Biochemist: Which surface does this antibody Fv cover on its target, a bacterial thioredoxin family protein?

Target: MLKFQILGTGCAKCNNLADNAKEAAETLGEAVEIEKITDLNEIMTFGCMTTPGLAINGQLVSQGKLLKPDQIMKLIKPSAGE

Starting Fv: VH: QVQLQESGPGLVKPSETLSLTCTVSGGSGSISGSLFGWIRQPPGKGLEWIGSILSFEYINYNPSLKSRVTISVDTSKNQFSLKMNSMTAADTAVYYCARLDPFEDEDDDDRIFFIFAYWGQGTLVTVSS VL: QSALTQPPSVSGAPGQRVAISCTGSSALIEYFGNMHWYQQLPRTAPKLLIYGNKNRPSGVPDRFSGSQSGTSASLVITGLQPEDEADYFCQSILDSLNQLVFGTGTKVTVL

Predicted structure:
Amino acid sequence: MLKFQILGTGCAKCNNLADNAKEAAETLGEAVEIEKITDLNEIMTFGCMTTPGLAINGQLVSQGKLLKPDQIMKLIKPSAGE
Amino acid sequence: QVQLQESGPGLVKPSETLSLTCTVSGGSGSISGSLFGWIRQPPGKGLEWIGSILSFEYINYNPSLKSRVTISVDTSKNQFSLKMNSMTAADTAVYYCARLDPFEDEDDDDRIFFIFAYWGQGTLVTVSS
Amino acid sequence: QSALTQPPSVSGAPGQRVAISCTGSSALIEYFGNMHWYQQLPRTAPKLLIYGNKNRPSGVPDRFSGSQSGTSASLVITGLQPEDEADYFCQSILDSLNQLVFGTGTKVTVL
Repeated sequence: MLKFQILGTGCAKCNNLADNAKEAAETLGEAVEIEKITDLNEIMTFGCMTTPGLAINGQLVSQGKLLKPDQIMKLIKPSAGE
Repeated sequence: QVQLQESGPGLVKPSETLSLTCTVSGGSGSISGSLFGWIRQPPGKGLEWIGSILSFEYINYNPSLKSRVTISVDTSKNQFSLKMNSMTAADTAVYYCARLDPFEDEDDDDRIFFIFAYWGQGTLVTVSS
Repeated sequence: QSALTQPPSVSGAPGQRVAISCTGSSALIEYFGNMHWYQQLPRTAPKLLIYGNKNRPSGVPDRFSGSQSGTSASLVITGLQPEDEADYFCQSILDSLNQLVFGTGTKVTVL
């Protein structure tokens, strides 16, 4: 089970990032849970300095970017591009 | 309006440990749920980020300083502290504490930035034999 | 050394336009979009001037503007005034580990 945290105010880019994360996990055949974090104090606890942010299993892996599904797939399986 | 005040010794001997405290007052008055950092500036030179507390459990340090720096918080006193071991003449600088605040991008309503918006007045620390 | 390089100084007469560049390595380009600028008057703490490349906080005059292209960001002051004589620093995040980096600083002199 992969847990994705989408860090941001819940606007369009955050929803698009969540959709892209779901698509990435489905393409890899991974079970996924998506949590949207919209409270600014909670976002800061991930170490996120710029939204939208993406965390995987509580670890910040991207910030300030709207990642596409293929970019997220590489963050799930870093060796997949090797 | 939030106010930050640095305090500590103005003079430190080489090889000794610097201890600085940043006291937060005004505004909400509480450091709970707020983010703070330490920045220094050697005389006549640029700014160097030392480290930031992003939560009670998430502290980032400048890698070049990490081996000798400790940042901590004391919520009962509304204070953030900096300890820096093994001081040398190269560590002579004005030391600032600052608060990170959220700012929204005017053109991109999904983008929030956390930025040093409030700074203390700074305290000069001289390292002299 | 800072990963963000600025010219040491720029100058202009009152009313003129000056521009300050802030250049990072190609490794920083993924994190550009969050370049911030600070103004530091003599013997004072830095003050936030521009954030997120182009946004002005409340109280900052519209003669200050910012932009980014590639690995470079720019702060522009139009209608230069004597009170704009100060040091200016860019600031960004170095990588996903939240390493904050300030530029080398630029002294603006008003002639």

Structural biologist: Mainly the helix and loop from Leu40 to Thr51, flanked by Thr9 to Lys13 and Gln63 to Lys65. Numbering is sequential along each chain, and residues without a chain label are the target's. All structures and binding effects here are computed, not measured.

Biochemist: What happens with heavy-chain Asp108Ser, Phe113Leu and Phe114Met plus light-chain Ile93Tyr?

Structural biologist: In order, the original residues contact Lys13, Thr50, the Met44/Cys48/Met49 patch, and Met49. The variant ranks level with the start, which remains our baseline. The Lys13 salt bridge goes, but methionine retains Met44 and the backbone hydrogen bond to Met49, so another hydrophobic side chain seems acceptable there.

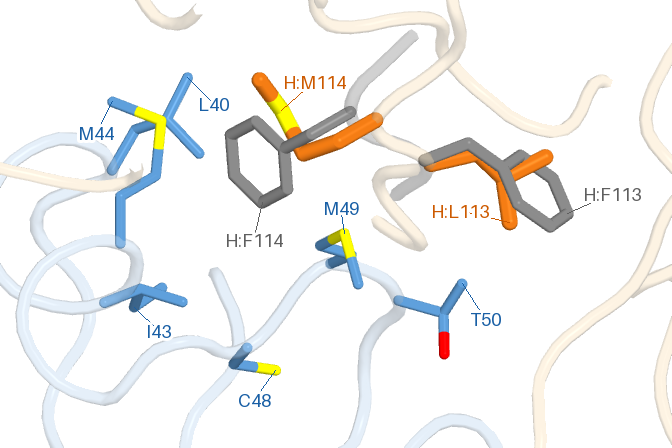
Heavy-chain Phe114Met and Phe113Leu near Met44, Met49 and Thr50, with old side chains gray, new ones orange and target residues blue. Each close-up shows one of several predicted models, with close polar atoms joined by dashes; the text counts only contacts that most of the models share.

Biochemist: And heavy-chain Tyr58Phe, Ile112Asn and Phe114Asn with light-chain Asn98Tyr?

Structural biologist: The tyrosine lies against Phe46 and Gly47, the isoleucine and phenylalanine pair backbones with Thr51 and Met49, and light-chain Asn98 bonds to Gly47 and Gln63. This ranks worse. The antibody shifts and both pairings vanish, perhaps because polar asparagines anchor the loop poorly.

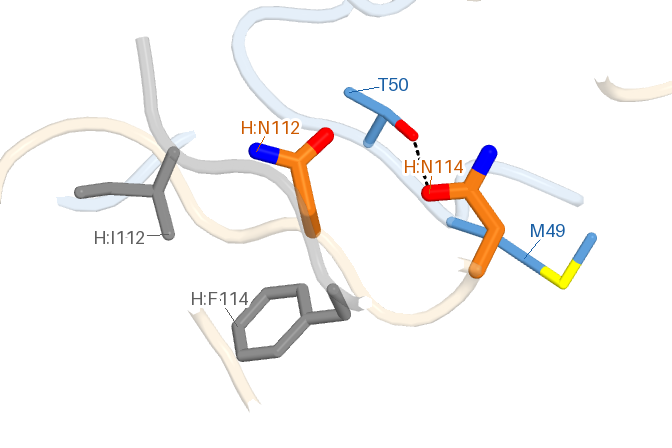
Heavy-chain Phe114Asn and Ile112Asn near Met49 and Thr50, with the old binder overlaid on the new pose.

Biochemist: What about heavy-chain Asp108Glu and Arg111Asn with light-chain Ile93Asn?

Structural biologist: The aspartate pairs with Lys13, the arginine meets Thr50 and Gly64, and the isoleucine touches Met49. Predicted affinity is about unchanged. Heavy-chain Asp109 takes over the salt bridge, which may compensate, and light-chain Asn93 still reaches Met49.

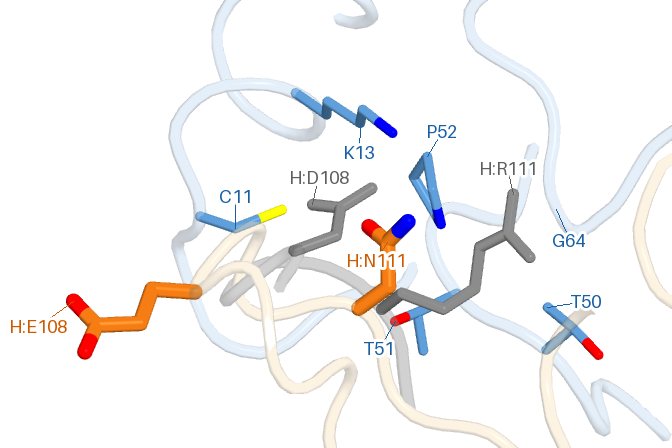
Heavy-chain Arg111Asn and Asp108Glu near Lys13, Thr50 and Gly64.

Biochemist: And heavy-chain Leu54Ile, Ser55Ala, Asp110Lys and Phe114Ser?

Structural biologist: The leucine covers Gly47 and Met49, the serine Thr45, and the phenylalanine both methionines, while the aspartate bonds to the Ala12 and Lys13 backbone. The variant underperforms in silico. Heavy-chain Ser114 keeps only Met49, and the lysine loses the aspartate's bonds. Reduced hydrophobic cover and positive charge near Lys13 could both contribute.

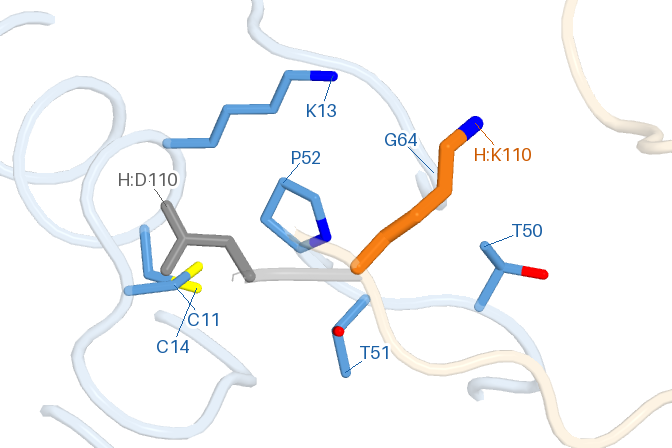
Heavy-chain Asp110Lys near Cys11, Lys13 and Thr51.

Biochemist: How do heavy-chain Asp108Tyr, Asp110Asn, Ile112Phe and Phe114Leu fare?

Structural biologist: Both aspartates engage Lys13, while the other two hold Thr51 and Met49. The ranking hardly moves. Those Lys13 contacts disappear, but both backbone pairings survive, suggesting that they matter more than these charges.

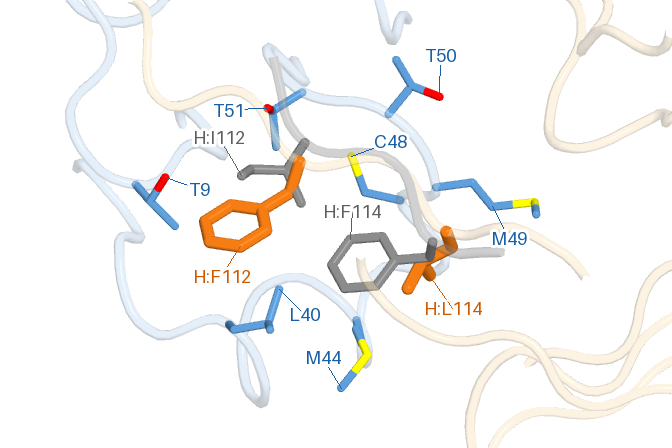
Heavy-chain Ile112Phe and Phe114Leu near Thr9, Met44, Met49 and Thr51.

Biochemist: And heavy-chain Gly33Asn, Tyr58His and Phe114Pro with light-chain Leu100Val?

Structural biologist: The glycine grazes Asn41 and Met44, the tyrosine meets Phe46 and Gly47, and the others touch Met49. This ranks far worse. The complex cannot be modelled reliably, so its contacts are unknown. Proline lacks a backbone NH, however, and could disrupt pairing with Met49.

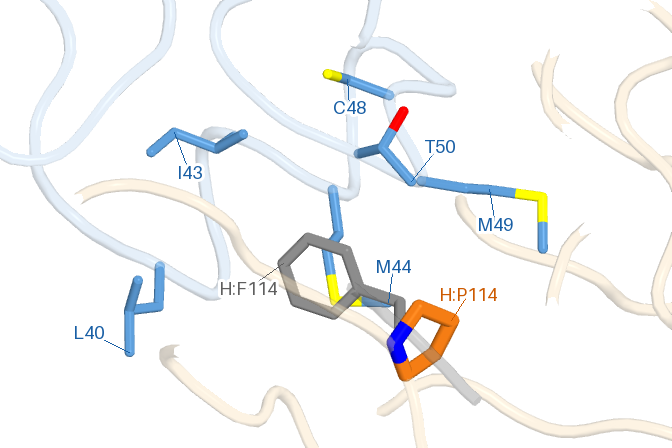
Heavy-chain Phe114Pro with Met44, Cys48 and Met49.

Biochemist: What do heavy-chain Arg111Thr and light-chain Asp95Ser do?

Structural biologist: The arginine contacts Thr50 and the Gly64 backbone; the aspartate has no lasting partner. The pair is expected to enhance affinity and becomes the baseline. Threonine hydrogen-bonds to Lys13, and the serine's backbone to Gln63. These bonds may outweigh losses that include light-chain Glu30's salt bridge to Lys65.

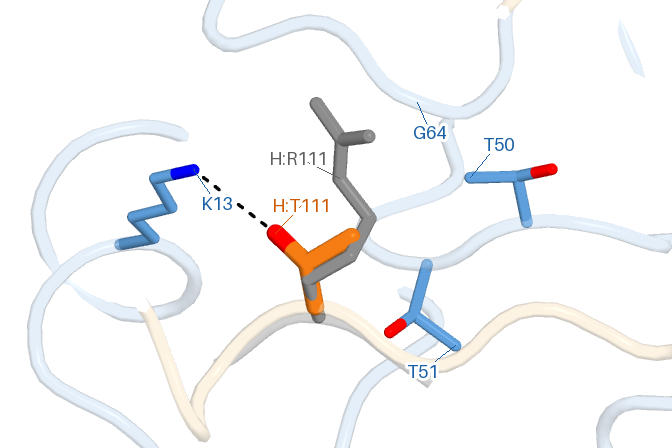
Heavy-chain Arg111Thr near Lys13, Thr50 and Gly64.

Biochemist: Next, heavy-chain Ile112Leu and Phe114Gln with light-chain Ile93Thr?

Structural biologist: The first position touches Thr9 and Thr51, the second both methionines, the third Met49. The variant ranks worse than the new baseline. Backbone pairing persists and leucine reaches Leu40, but threonine only skims Met49. More polar surroundings probably suit the methionines less well.

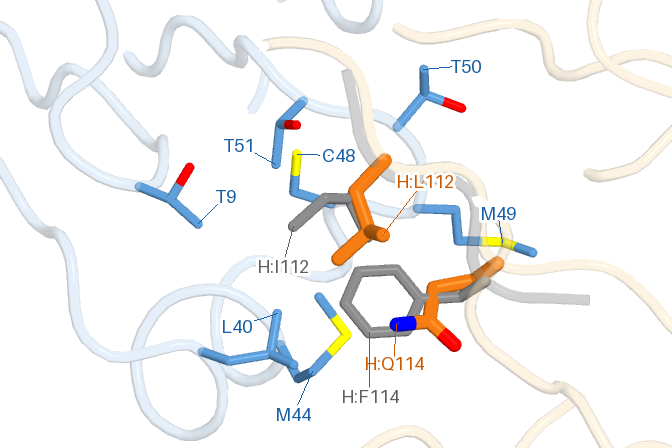
Heavy-chain Ile112Leu and Phe114Gln near Leu40, Met44, Met49 and Thr51.

Biochemist: And heavy-chain Asp110Trp with Ile112Ser?

Structural biologist: The aspartate rests against Cys11 and Lys13, the isoleucine against Thr9, and both bond to Thr51. This is expected to reduce affinity sharply. Tryptophan still meets Lys13, but both positions lose their Thr51 bonds. Added bulk beside a smaller, polar anchor may unseat the loop.

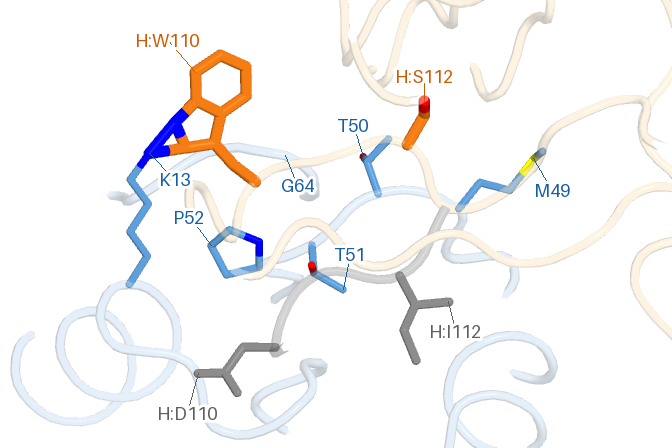
Heavy-chain Asp110Trp and Ile112Ser near Lys13 and Thr51, with the old binder overlaid on the new pose.

Biochemist: What about light-chain Phe32Leu, Ser96Ile and Leu100Ile?

Structural biologist: The phenylalanine has no stable contact, the serine brushes Val61, and the leucine touches Met49. This outperforms the baseline in silico and replaces it. Light-chain Ile96 settles against Val61 while the other contacts stay the same, so added hydrophobic burial is the likeliest explanation.

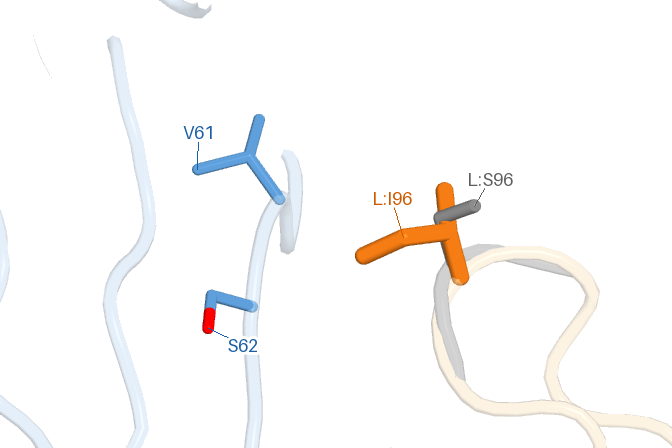
Light-chain Ser96Ile near Val61 and Ser62.

Biochemist: And heavy-chain Ser32Leu and Leu35Phe with light-chain Gly33Thr and Ile96Phe?

Structural biologist: The leucine meets Met44 and the isoleucine Val61; the serine and glycine lack regular partners. The variant ranks better and is carried forward. Heavy-chain Phe35 spans Met44 and Gly47, light-chain Thr33 reaches Gly64, and light-chain Phe96 covers Ser62, Lys65, Leu67 and Leu75. Larger side chains plausibly fill the interface better, though no single replacement can take the credit.

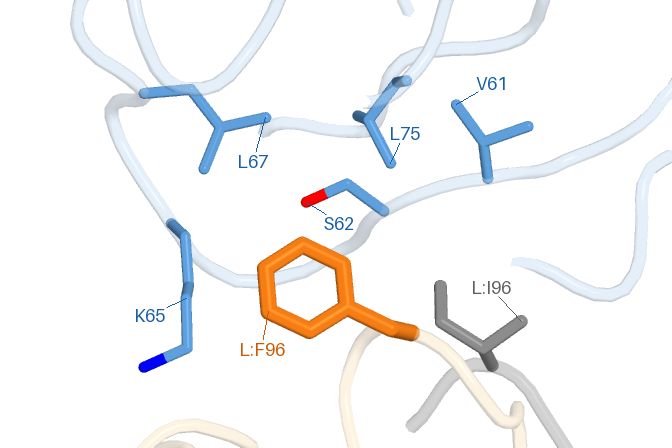
Light-chain Ile96Phe near Val61, Lys65, Leu67 and Leu75.

Biochemist: How about heavy-chain Gly33Asp with light-chain Phe96Ile?

Structural biologist: The glycine grazes Met44, and the ring covers that patch around Leu67 and Leu75. The pair is expected to reduce affinity. Isoleucine retains only Leu75, while aspartate brings charge near Met44; either could be responsible.

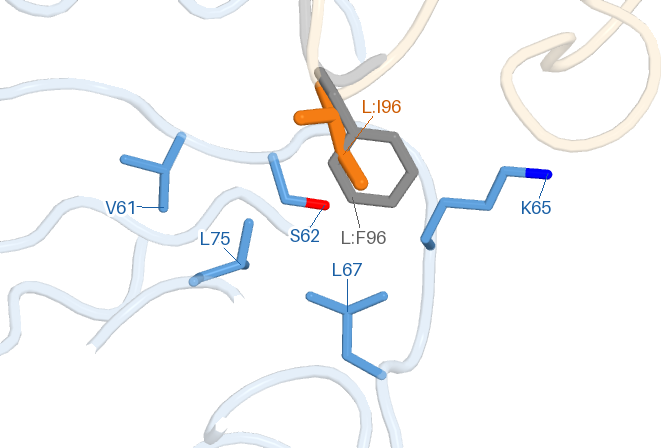
Light-chain Phe96Ile near Ser62, Lys65, Leu67 and Leu75.

Biochemist: And light-chain Ile93Val, Leu94His and Phe96Ile?

Structural biologist: The isoleucine contacts Met49 and Gln63, the leucine nothing consistently, and the ring the same patch. This roughly ties, so the baseline stays. Patch coverage shrinks, but light-chain Ser95 pairs backbones with Gln63, and light-chain Thr33 gains Thr50 and Gln63, possibly offsetting the missing ring.

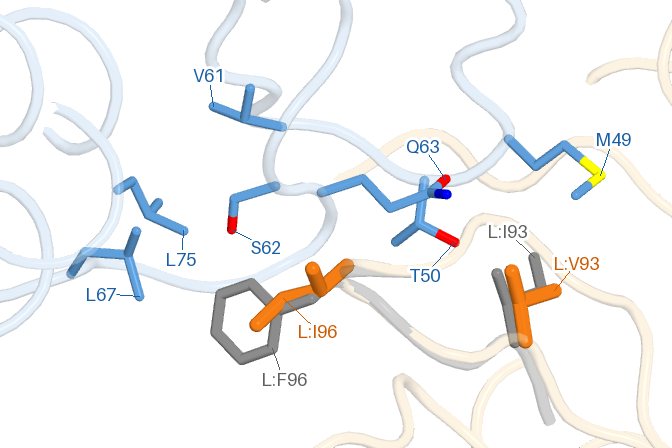
Light-chain Phe96Ile and Ile93Val near Met49, Val61, Gln63 and Leu75.

Biochemist: What of heavy-chain Tyr58Asn and Ile112Val with light-chain Glu30Tyr and Leu32Glu?

Structural biologist: The tyrosine covers Phe46 and Gly47, the isoleucine pairs with Thr51, and both light-chain backbones bond to Lys65. The variant underperforms by a wide margin in silico. Valine preserves the pairing, but asparagine trades ring packing for hydrogen bonds to Thr45 and Phe46, and the Lys65 bonds go. Those losses may explain the drop.

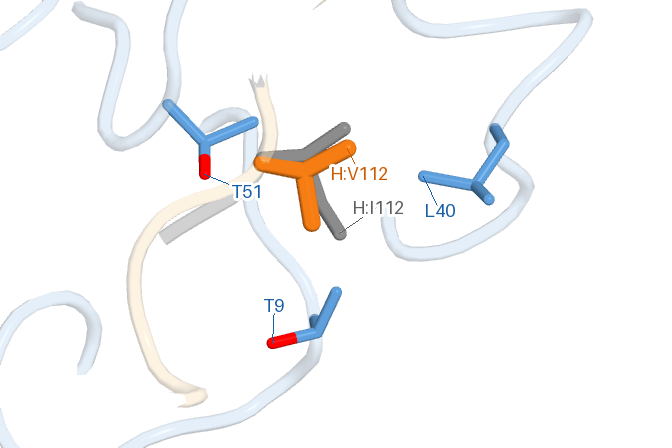
Heavy-chain Ile112Val near Thr9, Leu40 and Thr51.

Biochemist: And heavy-chain Ser34Tyr and Leu100Gln with light-chain Leu94His?

Structural biologist: The heavy-chain residues only skim Met44 and Met49, respectively, and the light-chain leucine has no persistent contact. This ranks better and becomes the baseline. The glutamine and heavy-chain Phe35 now press against Met49, while tyrosine and histidine merely brush Met44 and Gln63. Closer packing around Met49 may help, though the contacts leave the cause uncertain.

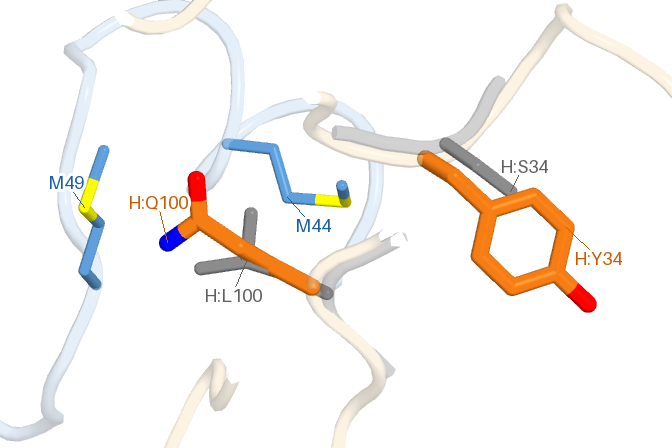
Heavy-chain Leu100Gln and Ser34Tyr near Met44 and Met49.

Biochemist: Which design is best overall?

Structural biologist: That last variant, which ranks far better than the start and has a confidently predicted interface. It carries heavy-chain Ser32Leu, Ser34Tyr, Leu35Phe, Leu100Gln and Arg111Thr, plus light-chain Phe32Leu, Gly33Thr, Leu94His, Asp95Ser, Ser96Phe and Leu100Ile.

Final Fv: VH: QVQLQESGPGLVKPSETLSLTCTVSGGSGSILGYFFGWIRQPPGKGLEWIGSILSFEYINYNPSLKSRVTISVDTSKNQFSLKMNSMTAADTAVYYCARQDPFEDEDDDDTIFFIFAYWGQGTLVTVSS VL: QSALTQPPSVSGAPGQRVAISCTGSSALIEYLTNMHWYQQLPRTAPKLLIYGNKNRPSGVPDRFSGSQSGTSASLVITGLQPEDEADYFCQSIHSFLNQIVFGTGTKVTVL

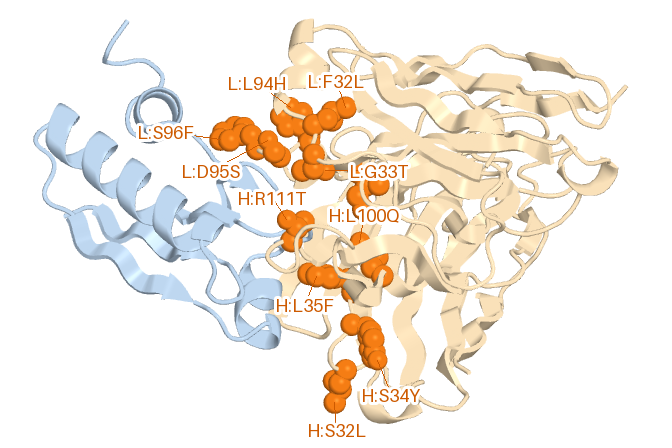
The final complex, with the target pale blue, the binder pale orange and side chains that differ from the start as orange spheres.

Biochemist: So what does this target want from a binder?

Structural biologist: The predictions favor a heavy-chain loop that pairs backbones with Thr51 and Met49, anchored by hydrophobic side chains: isoleucine or phenylalanine at 112, and phenylalanine, methionine or leucine at 114. Around it, they favor aromatics at heavy-chain 35 and 58 over Met44 to Gly47, heavy-chain Gln100 against Met49, and a large hydrophobic residue at light-chain 96 facing Val61 and Leu75. Small polar residues at heavy-chain 111 and light-chain 95 suit the edges near Lys13 and Gln63, while heavy-chain Asp108's salt bridge appears dispensable.

Because replacements come in groups, these preferences are inferences. With that caution, the predictions argue against these heavy-chain choices: polar residues or proline at 114, asparagine or serine at 112, lysine or tryptophan at 110, and giving up Tyr58.